# Side-chain changes in a minibinder against HicB

The target is bacterial HicB: MHYNGYEALVEFDEDADIFHGEVINTRDVITFQGSSAAELKQAFAESVNDYLAFCAERGEEPDKPYSGQFVVRAEPALHKALATAAKRAGVSLNKLVTTTLARAVS

The starting binder is: HVDEKKIKRKFKEVEKILAKELKGKPKGSKAELEFEAEGLKVIAYLAINKKSGYPFFIVRRLN

Backbone model:
């Protein structure tokens, strides 16, 4: 489930006999519950909106979900080298960079 | 290193405390509590959904 950049997973809670939802792309815990798809969608949106309001009331920045987009400032020579290597490999600069970074964190 | 099972157990305990405080209160009621567990400083927030009456629980990490 997706709402306002947040992503949630839903599981059946046998102990409570209800569907339990939890946001998975934030450090903070955000949960919701419902007995139908329509209730879950509404509860998800409401829990996220309430979370944002709660943070705003405290003057705090909410956890932003990881979007997969970020800005990198590279030295011009490195930028050229990466662009050249991507061209030789027949892939986009984005693909070369993301493939390389995935290897580095594995 | 944070023990996720101990943290989850503590969050459930706090959720029960907040649910008890909200017992018998109307939809849209809310309660919060600041506490420390496993070296984490957190604020927990429970609210009653205005439409469904199902609770939702939020934990915000302060450190």
């Amino acid at each position: 489930m997706h709402y306002n950049g947040y992503e949630a997973l839903v599981e059946f809670d046998e102990d409570a006999d209800i569907f339990h939802g939890e946001v998975i792309n934030t450090r903070d815990v955000i949960t919701f519950q419902g007995s139908s798809a329509a209730e879950l969608k509404q509860a998800f949106a409401e829990s996220v909106n309430d979370y944002l309001a709660f943070c705003a009331e405290r003057g705090e920045e909410p956890d932003k979900p990881y979007s997969g987009q970020f800005v990198v400032r590279a030295e011009p020579a490195l930028h050229k080298a990466l662009a050249t290597a991507a061209k030789r490999a027949g892939v986009s600069l984005n693909k070369l960079v993301t493939t390389t970074l995935a290897r580095a964190v594995s | 290193h944070v023990d996720e099972k101990k943290i989850k157990r503590k969050f459930k305990e706090v959720e029960k405390i907040l649910a008890k405080e909200l017992k018998g209160k109307p939809k849209g009621s809310k309660a919060e509590l600041e506490f420390e567990a496993e070296g984490l400083k957190v604020i927990a927030y429970l609210a009653i959904n205005k439409k469904s009456g199902y609770p939702f629980f939020i934990v915000r990490r302060l450190n």

All structures and changes in binding described here come from computation, not measurement.

## Candidate 1

What does p.Asn49Lys do in the binder's second strand? Predicted affinity holds about steady, and the starting design remains the template. Lysine trades a hydrogen bond to target Glu46 for bonds to Ser47 and the Ala43 backbone, apparently an even exchange.

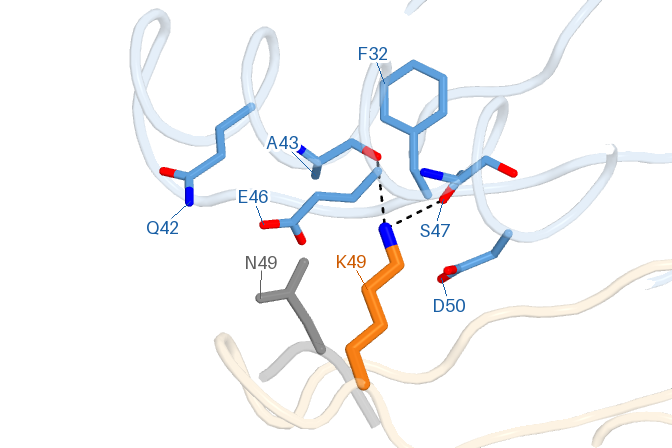
The p.Asn49Lys site (old side chain gray, new orange), with target Ala43, Glu46 and Ser47 in blue. Each close-up shows one of several predicted models, with close polar atoms joined by dashes; the description keeps to bonds found in a majority of the models.

## Candidate 2

Does a larger ring in the third strand, p.Tyr54Trp, matter? Predicted affinity hardly moves, so the template stays. Both rings rest against target Ile18, Gln33 and Gly34. Tryptophan leaves Ser35 and hydrogen-bonds to Glu39, with no evident net benefit.

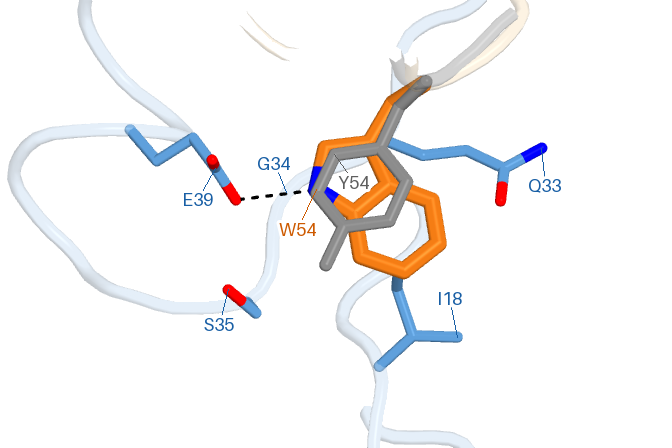
Mutation p.Tyr54Trp beside target Ile18, Gln33 and Glu39.

## Candidate 3

What about p.Phe56Asn + p.Asn63Val? Predicted affinity is essentially unchanged, and neither is kept. In the third strand, Asn56 retains phenylalanine's contact with target Ser47 but loses Phe32 and Asp50, suggesting that the phenyl ring is dispensable. The binder's terminal residue gives up only a glancing contact with target Arg27.

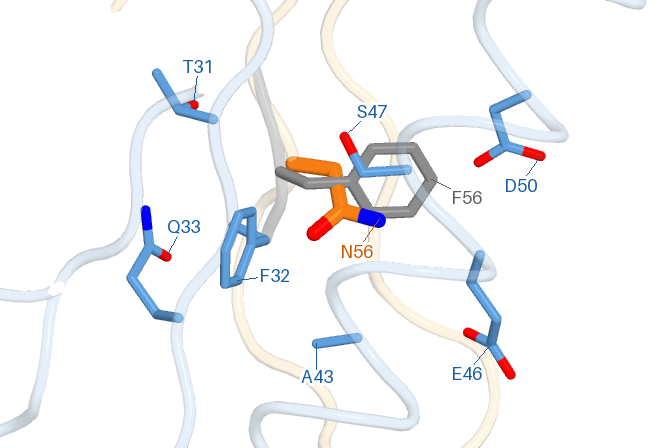
Mutation p.Phe56Asn near target Phe32, Ser47 and Asp50.

## Candidate 4

How does p.Phe56His compare? Predicted affinity rises sharply, and this becomes the template. Histidine still lies against target Phe32 and Ser47, reaches Glu46, and hydrogen-bonds to Asp50, which phenylalanine only touches. A ring that also offers the carboxylate a polar partner probably suits this site.

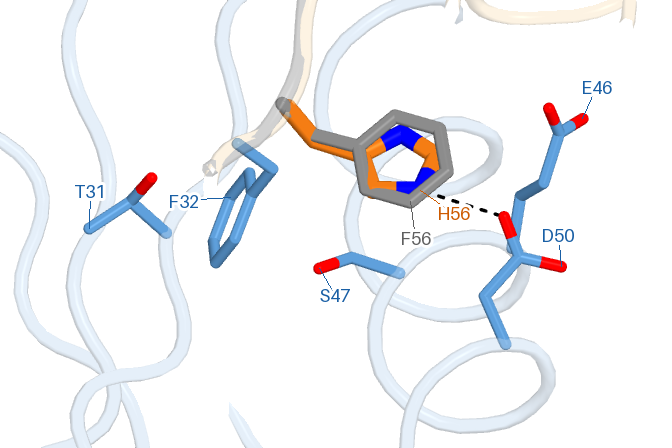
Mutation p.Phe56His among target Phe32, Glu46, Ser47 and Asp50.

## Candidate 5

Can one added methyl group in a binder loop, p.Ser52Thr, make a difference? Predicted affinity falls, and the template keeps serine. Either residue touches target Glu39. Nearby, binder Asn49 switches from target Gln42 to Glu46 while binder Lys50 lets go of Glu46, so the cost may be indirect.

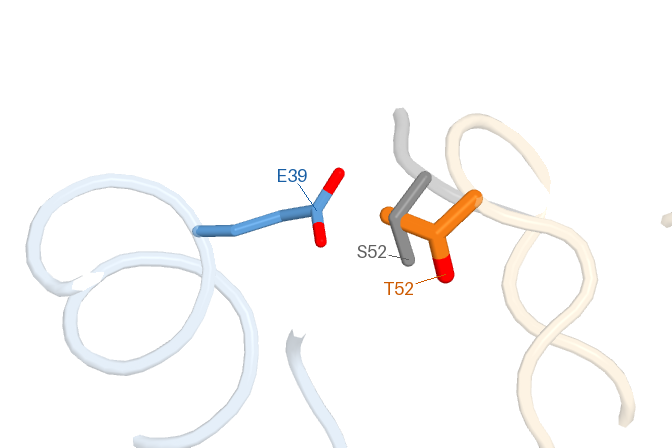
Mutation p.Ser52Thr beside target Glu39.

## Candidate 6

What follows from p.Glu32Thr + p.Tyr45Trp, in the first and second strands? A rise in predicted affinity carries both into the template. Trp45 preserves tyrosine's hydrogen bond to target Asp50 and contact with Phe54, and also reaches Tyr51. Thr32 drops faint contacts with target Phe54 and Arg58. Broader aromatic packing is a plausible cause, though neither mutation is tested alone.

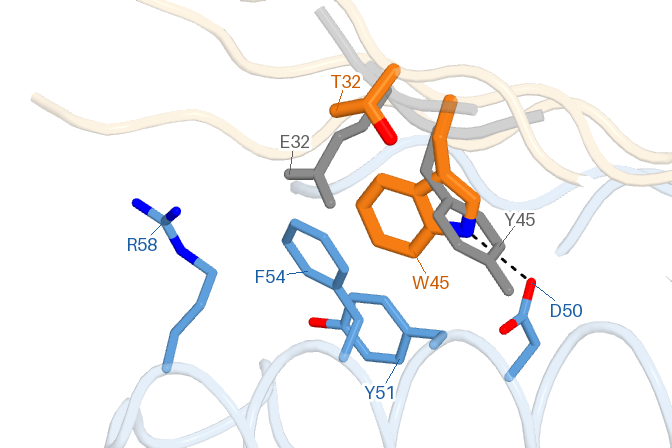
Mutations p.Glu32Thr + p.Tyr45Trp with target Asp50, Tyr51, Phe54 and Arg58.

## Candidate 7

How does p.Lys51His + p.Phe57Tyr fare? Predicted affinity falls, so both are set aside. Loop residue His51 adds a hydrogen bond to target Gln42, and Tyr57 keeps the same backbone bonds to target Thr31. These direct contacts do not explain the decline, although binder Pro55 loses its backbone bond to target Gln33.

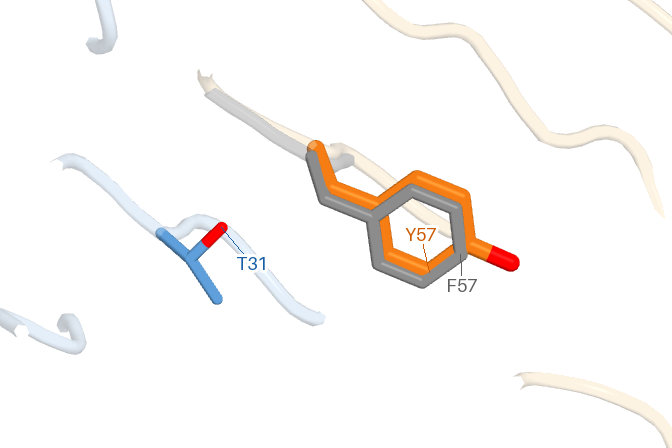
Mutation p.Phe57Tyr beside target Thr31.

## Candidate 8

What happens with p.Ala47Arg + p.Ser52Thr + p.Arg60His? Predicted affinity rises, and all three enter the template. Where alanine scarcely reaches target Asp50, Arg47 forms a salt bridge from the second strand. In the third, His60 replaces salt bridges to target Asp28 and Glu60 with hydrogen bonds and nestles against Tyr51. Thr52 still touches target Glu39; since it is unfavorable alone, the gain probably comes from one or both of the others.

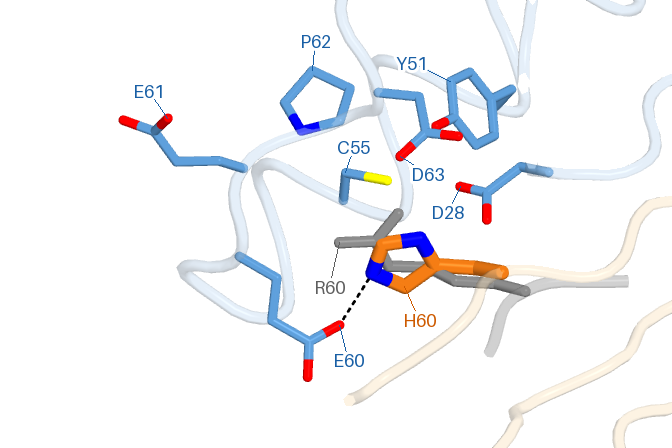
Mutation p.Arg60His among target Asp28, Tyr51, Cys55 and Glu60.

## Candidate 9

What does another positive charge, p.Trp45Arg, bring? Predicted affinity falls steeply, and tryptophan stays. Arginine makes a salt bridge to target Asp50 in place of a hydrogen bond and still meets Phe54, but loses Tyr51. Charge pairing seems a poor substitute for a broad ring on this helix.

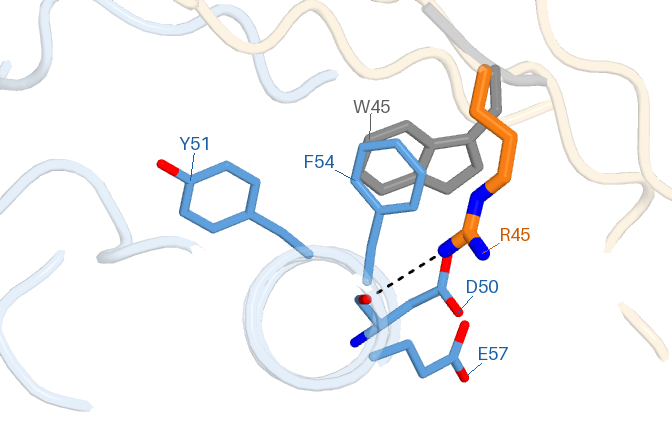
Mutation p.Trp45Arg with target Asp50, Tyr51 and Phe54.

## Candidate 10

Where does p.Glu34Pro + p.Arg47Val + p.Arg61Val lead? To a large fall in predicted affinity, leaving the template as it is. Binder positions 34 and 47 lose their salt bridges to target Arg58 and Asp50, and proline may also disturb the first strand. Val61 removes a positive charge near target Arg27, but any relief is outweighed.

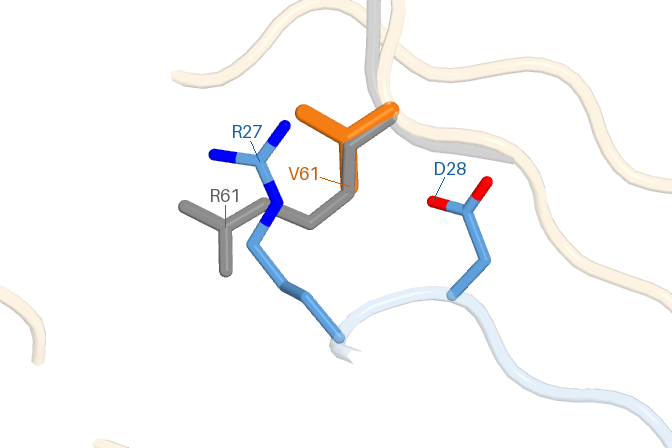
Mutation p.Arg61Val beside target Arg27 and Asp28.

## Candidate 11

Which way does p.Lys51Gln + p.His60Phe go? Predicted affinity falls, and neither is retained. Gln51 hydrogen-bonds to target Gln42 but forfeits the salt bridge to Glu46. Phe60 sits against target Tyr51, Phe54 and Cys55, yet cannot make histidine's bonds to Asp28 and Glu60. Either polar loss could matter.

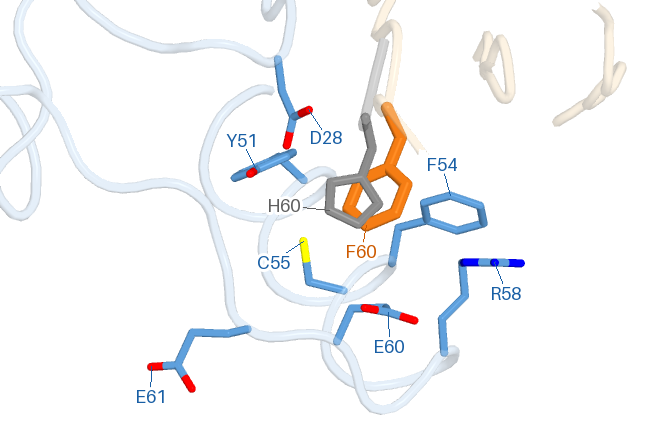
Mutation p.His60Phe among target Asp28, Tyr51, Phe54 and Glu60.

## Candidate 12

What is the effect of p.Phe11Tyr + p.Arg47Glu? Predicted affinity falls, and the template stands. Either ring on the binder's helix touches target Val29. Glu47, however, turns the salt bridge with target Asp50 into a meeting of negative charges, the likelier cause.

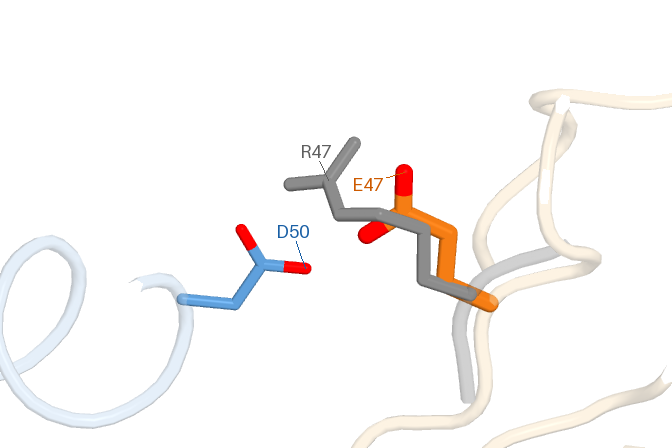
Mutation p.Arg47Glu beside target Asp50.

## Candidate 13

And p.Lys51Thr + p.His60Arg? The pair is dropped, as predicted affinity falls markedly. Thr51 loses the salt bridge to target Glu46, while Arg60 regains those to target Asp28 and Glu60. This fits a preference for histidine at binder position 60, but the loop mutation could also be responsible.

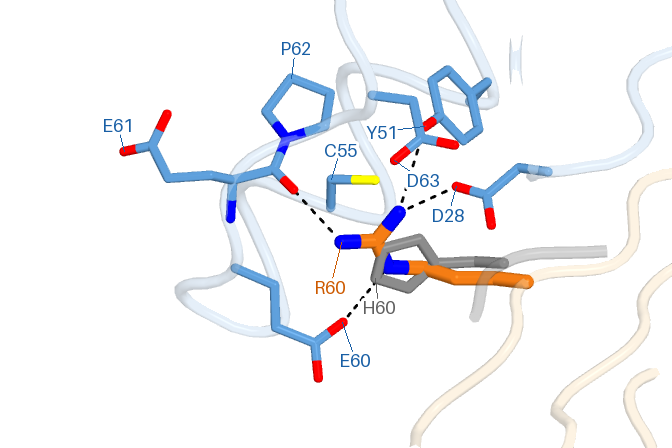
Mutation p.His60Arg with target Asp28, Tyr51, Glu60 and Glu61.

## Candidate 14

How does the binder respond to p.Lys51Ala + p.Val59Tyr? Predicted affinity falls far below that of the template, which is kept. Ala51 gives up target Gln42 and Glu46. Tyr59 meets target Phe54 and Glu60 but loses valine's backbone pairing with Val29, suggesting a displaced strand.

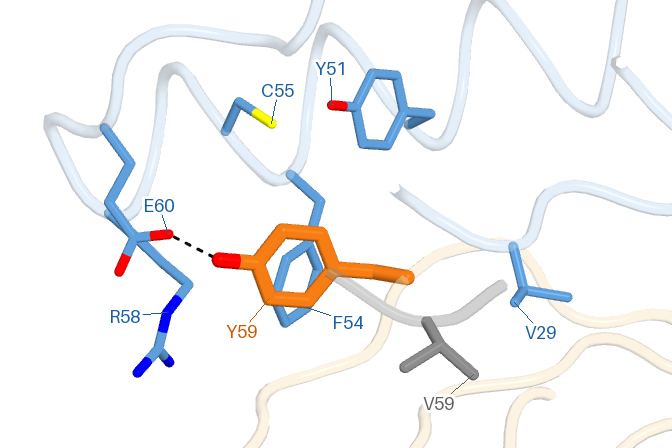
Mutation p.Val59Tyr with target Val29, Phe54 and Glu60.

## Candidate 15

What if the pair is p.Ile43Asp + p.Val59Tyr? Again predicted affinity falls sharply, and neither is adopted. This time Tyr59 stays paired with target Val29, and Asp43 gains a salt bridge to target Arg58. Binder Trp45, however, loses its bond to target Asp50 and its contact with Tyr51. Tyrosine's bulk, or a charge placed against target Phe54, may be responsible.

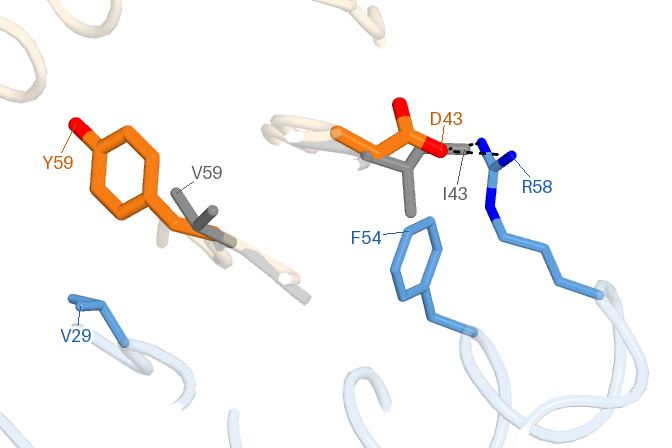
Mutations p.Ile43Asp + p.Val59Tyr with target Val29, Phe54 and Arg58.

## Candidate 16

What comes of p.Ile43Val + p.Trp45Phe + p.Asn49Lys, all in the second strand? A fall in predicted affinity leaves the template in place. Val43 retains target Phe54 and Arg58, and Lys49 turns a hydrogen bond with target Glu46 into a salt bridge. Phe45 neither hydrogen-bonds to target Asp50 nor reaches Tyr51, which may explain the loss.

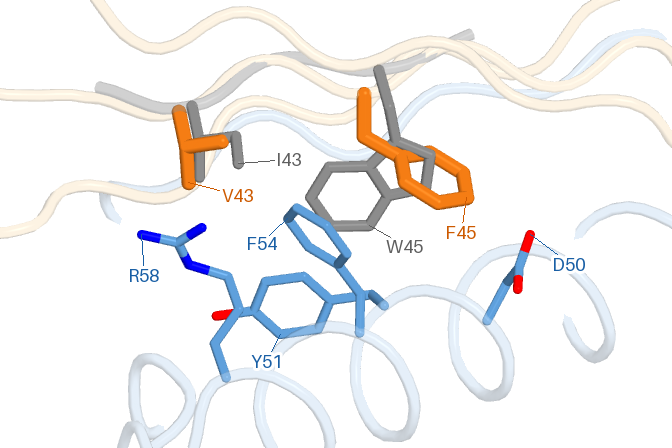
Mutations p.Ile43Val + p.Trp45Phe with target Asp50, Tyr51, Phe54 and Arg58.

## Candidate 17

What does p.Phe57Tyr + p.Arg61Trp + p.Leu62Asn do near the binder's C-terminus? Predicted affinity falls heavily, and none is carried forward. Tyr57 keeps only part of the bonding to target Thr31, and Trp61 shifts its backbone bond from target Asp28 to Arg27. Binder position 62 remains peripheral. The third strand may be seated less well.

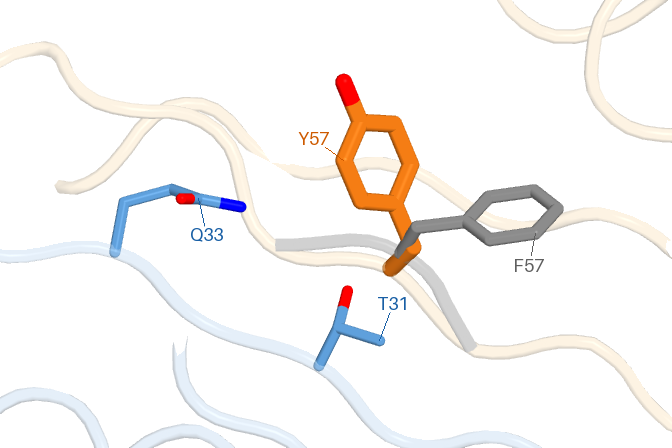
Mutation p.Phe57Tyr near target Thr31 and Gln33.

## Candidate 18

How about p.Trp45His + p.Arg47Tyr + p.Lys51Arg? The fall in predicted affinity is large, so the template holds. Arg51 preserves lysine's contacts. His45 still bonds to target Asp50 but misses Tyr51, while Tyr47 loses the Asp50 salt bridge and binder His56 also releases that residue. A looser grip on the target helix is the likely cause.

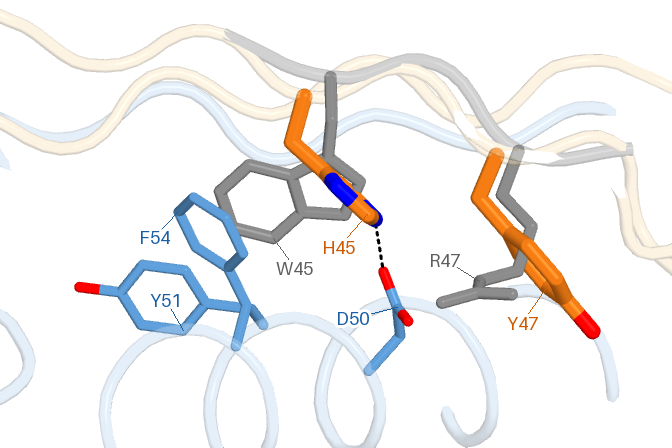
Mutations p.Trp45His + p.Arg47Tyr with target Asp50, Tyr51 and Phe54.

## What HicB wants from a binder

The best design overall is candidate 8, with a confidently modelled interface and predicted affinity far above the start. It carries p.Glu32Thr + p.Tyr45Trp + p.Ala47Arg + p.Ser52Thr + p.Phe56His + p.Arg60His.

Its sequence is: HVDEKKIKRKFKEVEKILAKELKGKPKGSKATLEFEAEGLKVIAWLRINKKTGYPHFIVHRLN

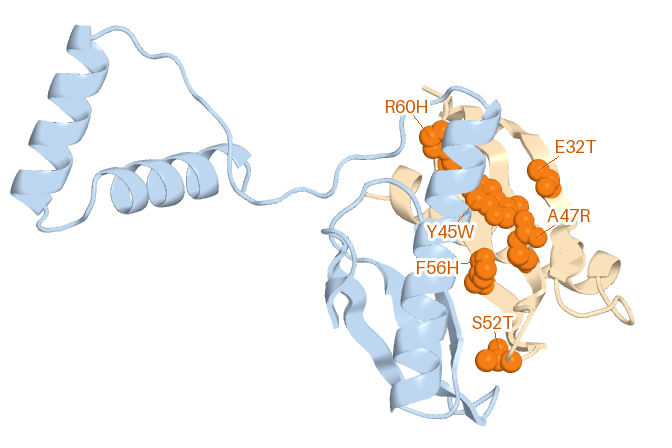
The final complex, with HicB pale blue, the binder pale orange and side chains differing from the start as orange spheres.

The predictions favor a binder that pairs its third strand, through Phe57 and Val59, with the backbone of target Thr31 and Val29, while covering the neighboring helix. Binder position 56 is best served by a hydrogen-bonding ring facing target Asp50, with histidine giving the only gain traced to a single mutation. Binder position 45 favors tryptophan, which bonds to the same aspartate and spans target Tyr51 and Phe54.

Less certainly, because the evidence comes from combined mutations, the predictions favor positive charges at binder positions 47 and 51 for target Asp50 and Glu46, glutamate at 34 for target Arg58, a nonpolar residue at 43 against target Phe54, and histidine at 60 between target Asp28 and Glu60. They disfavor giving up the large ring at binder position 45 and, tentatively, acids at 43 or 47 and tyrosine at 57 or 59. An added salt bridge is not expected to help if it costs the packing around it.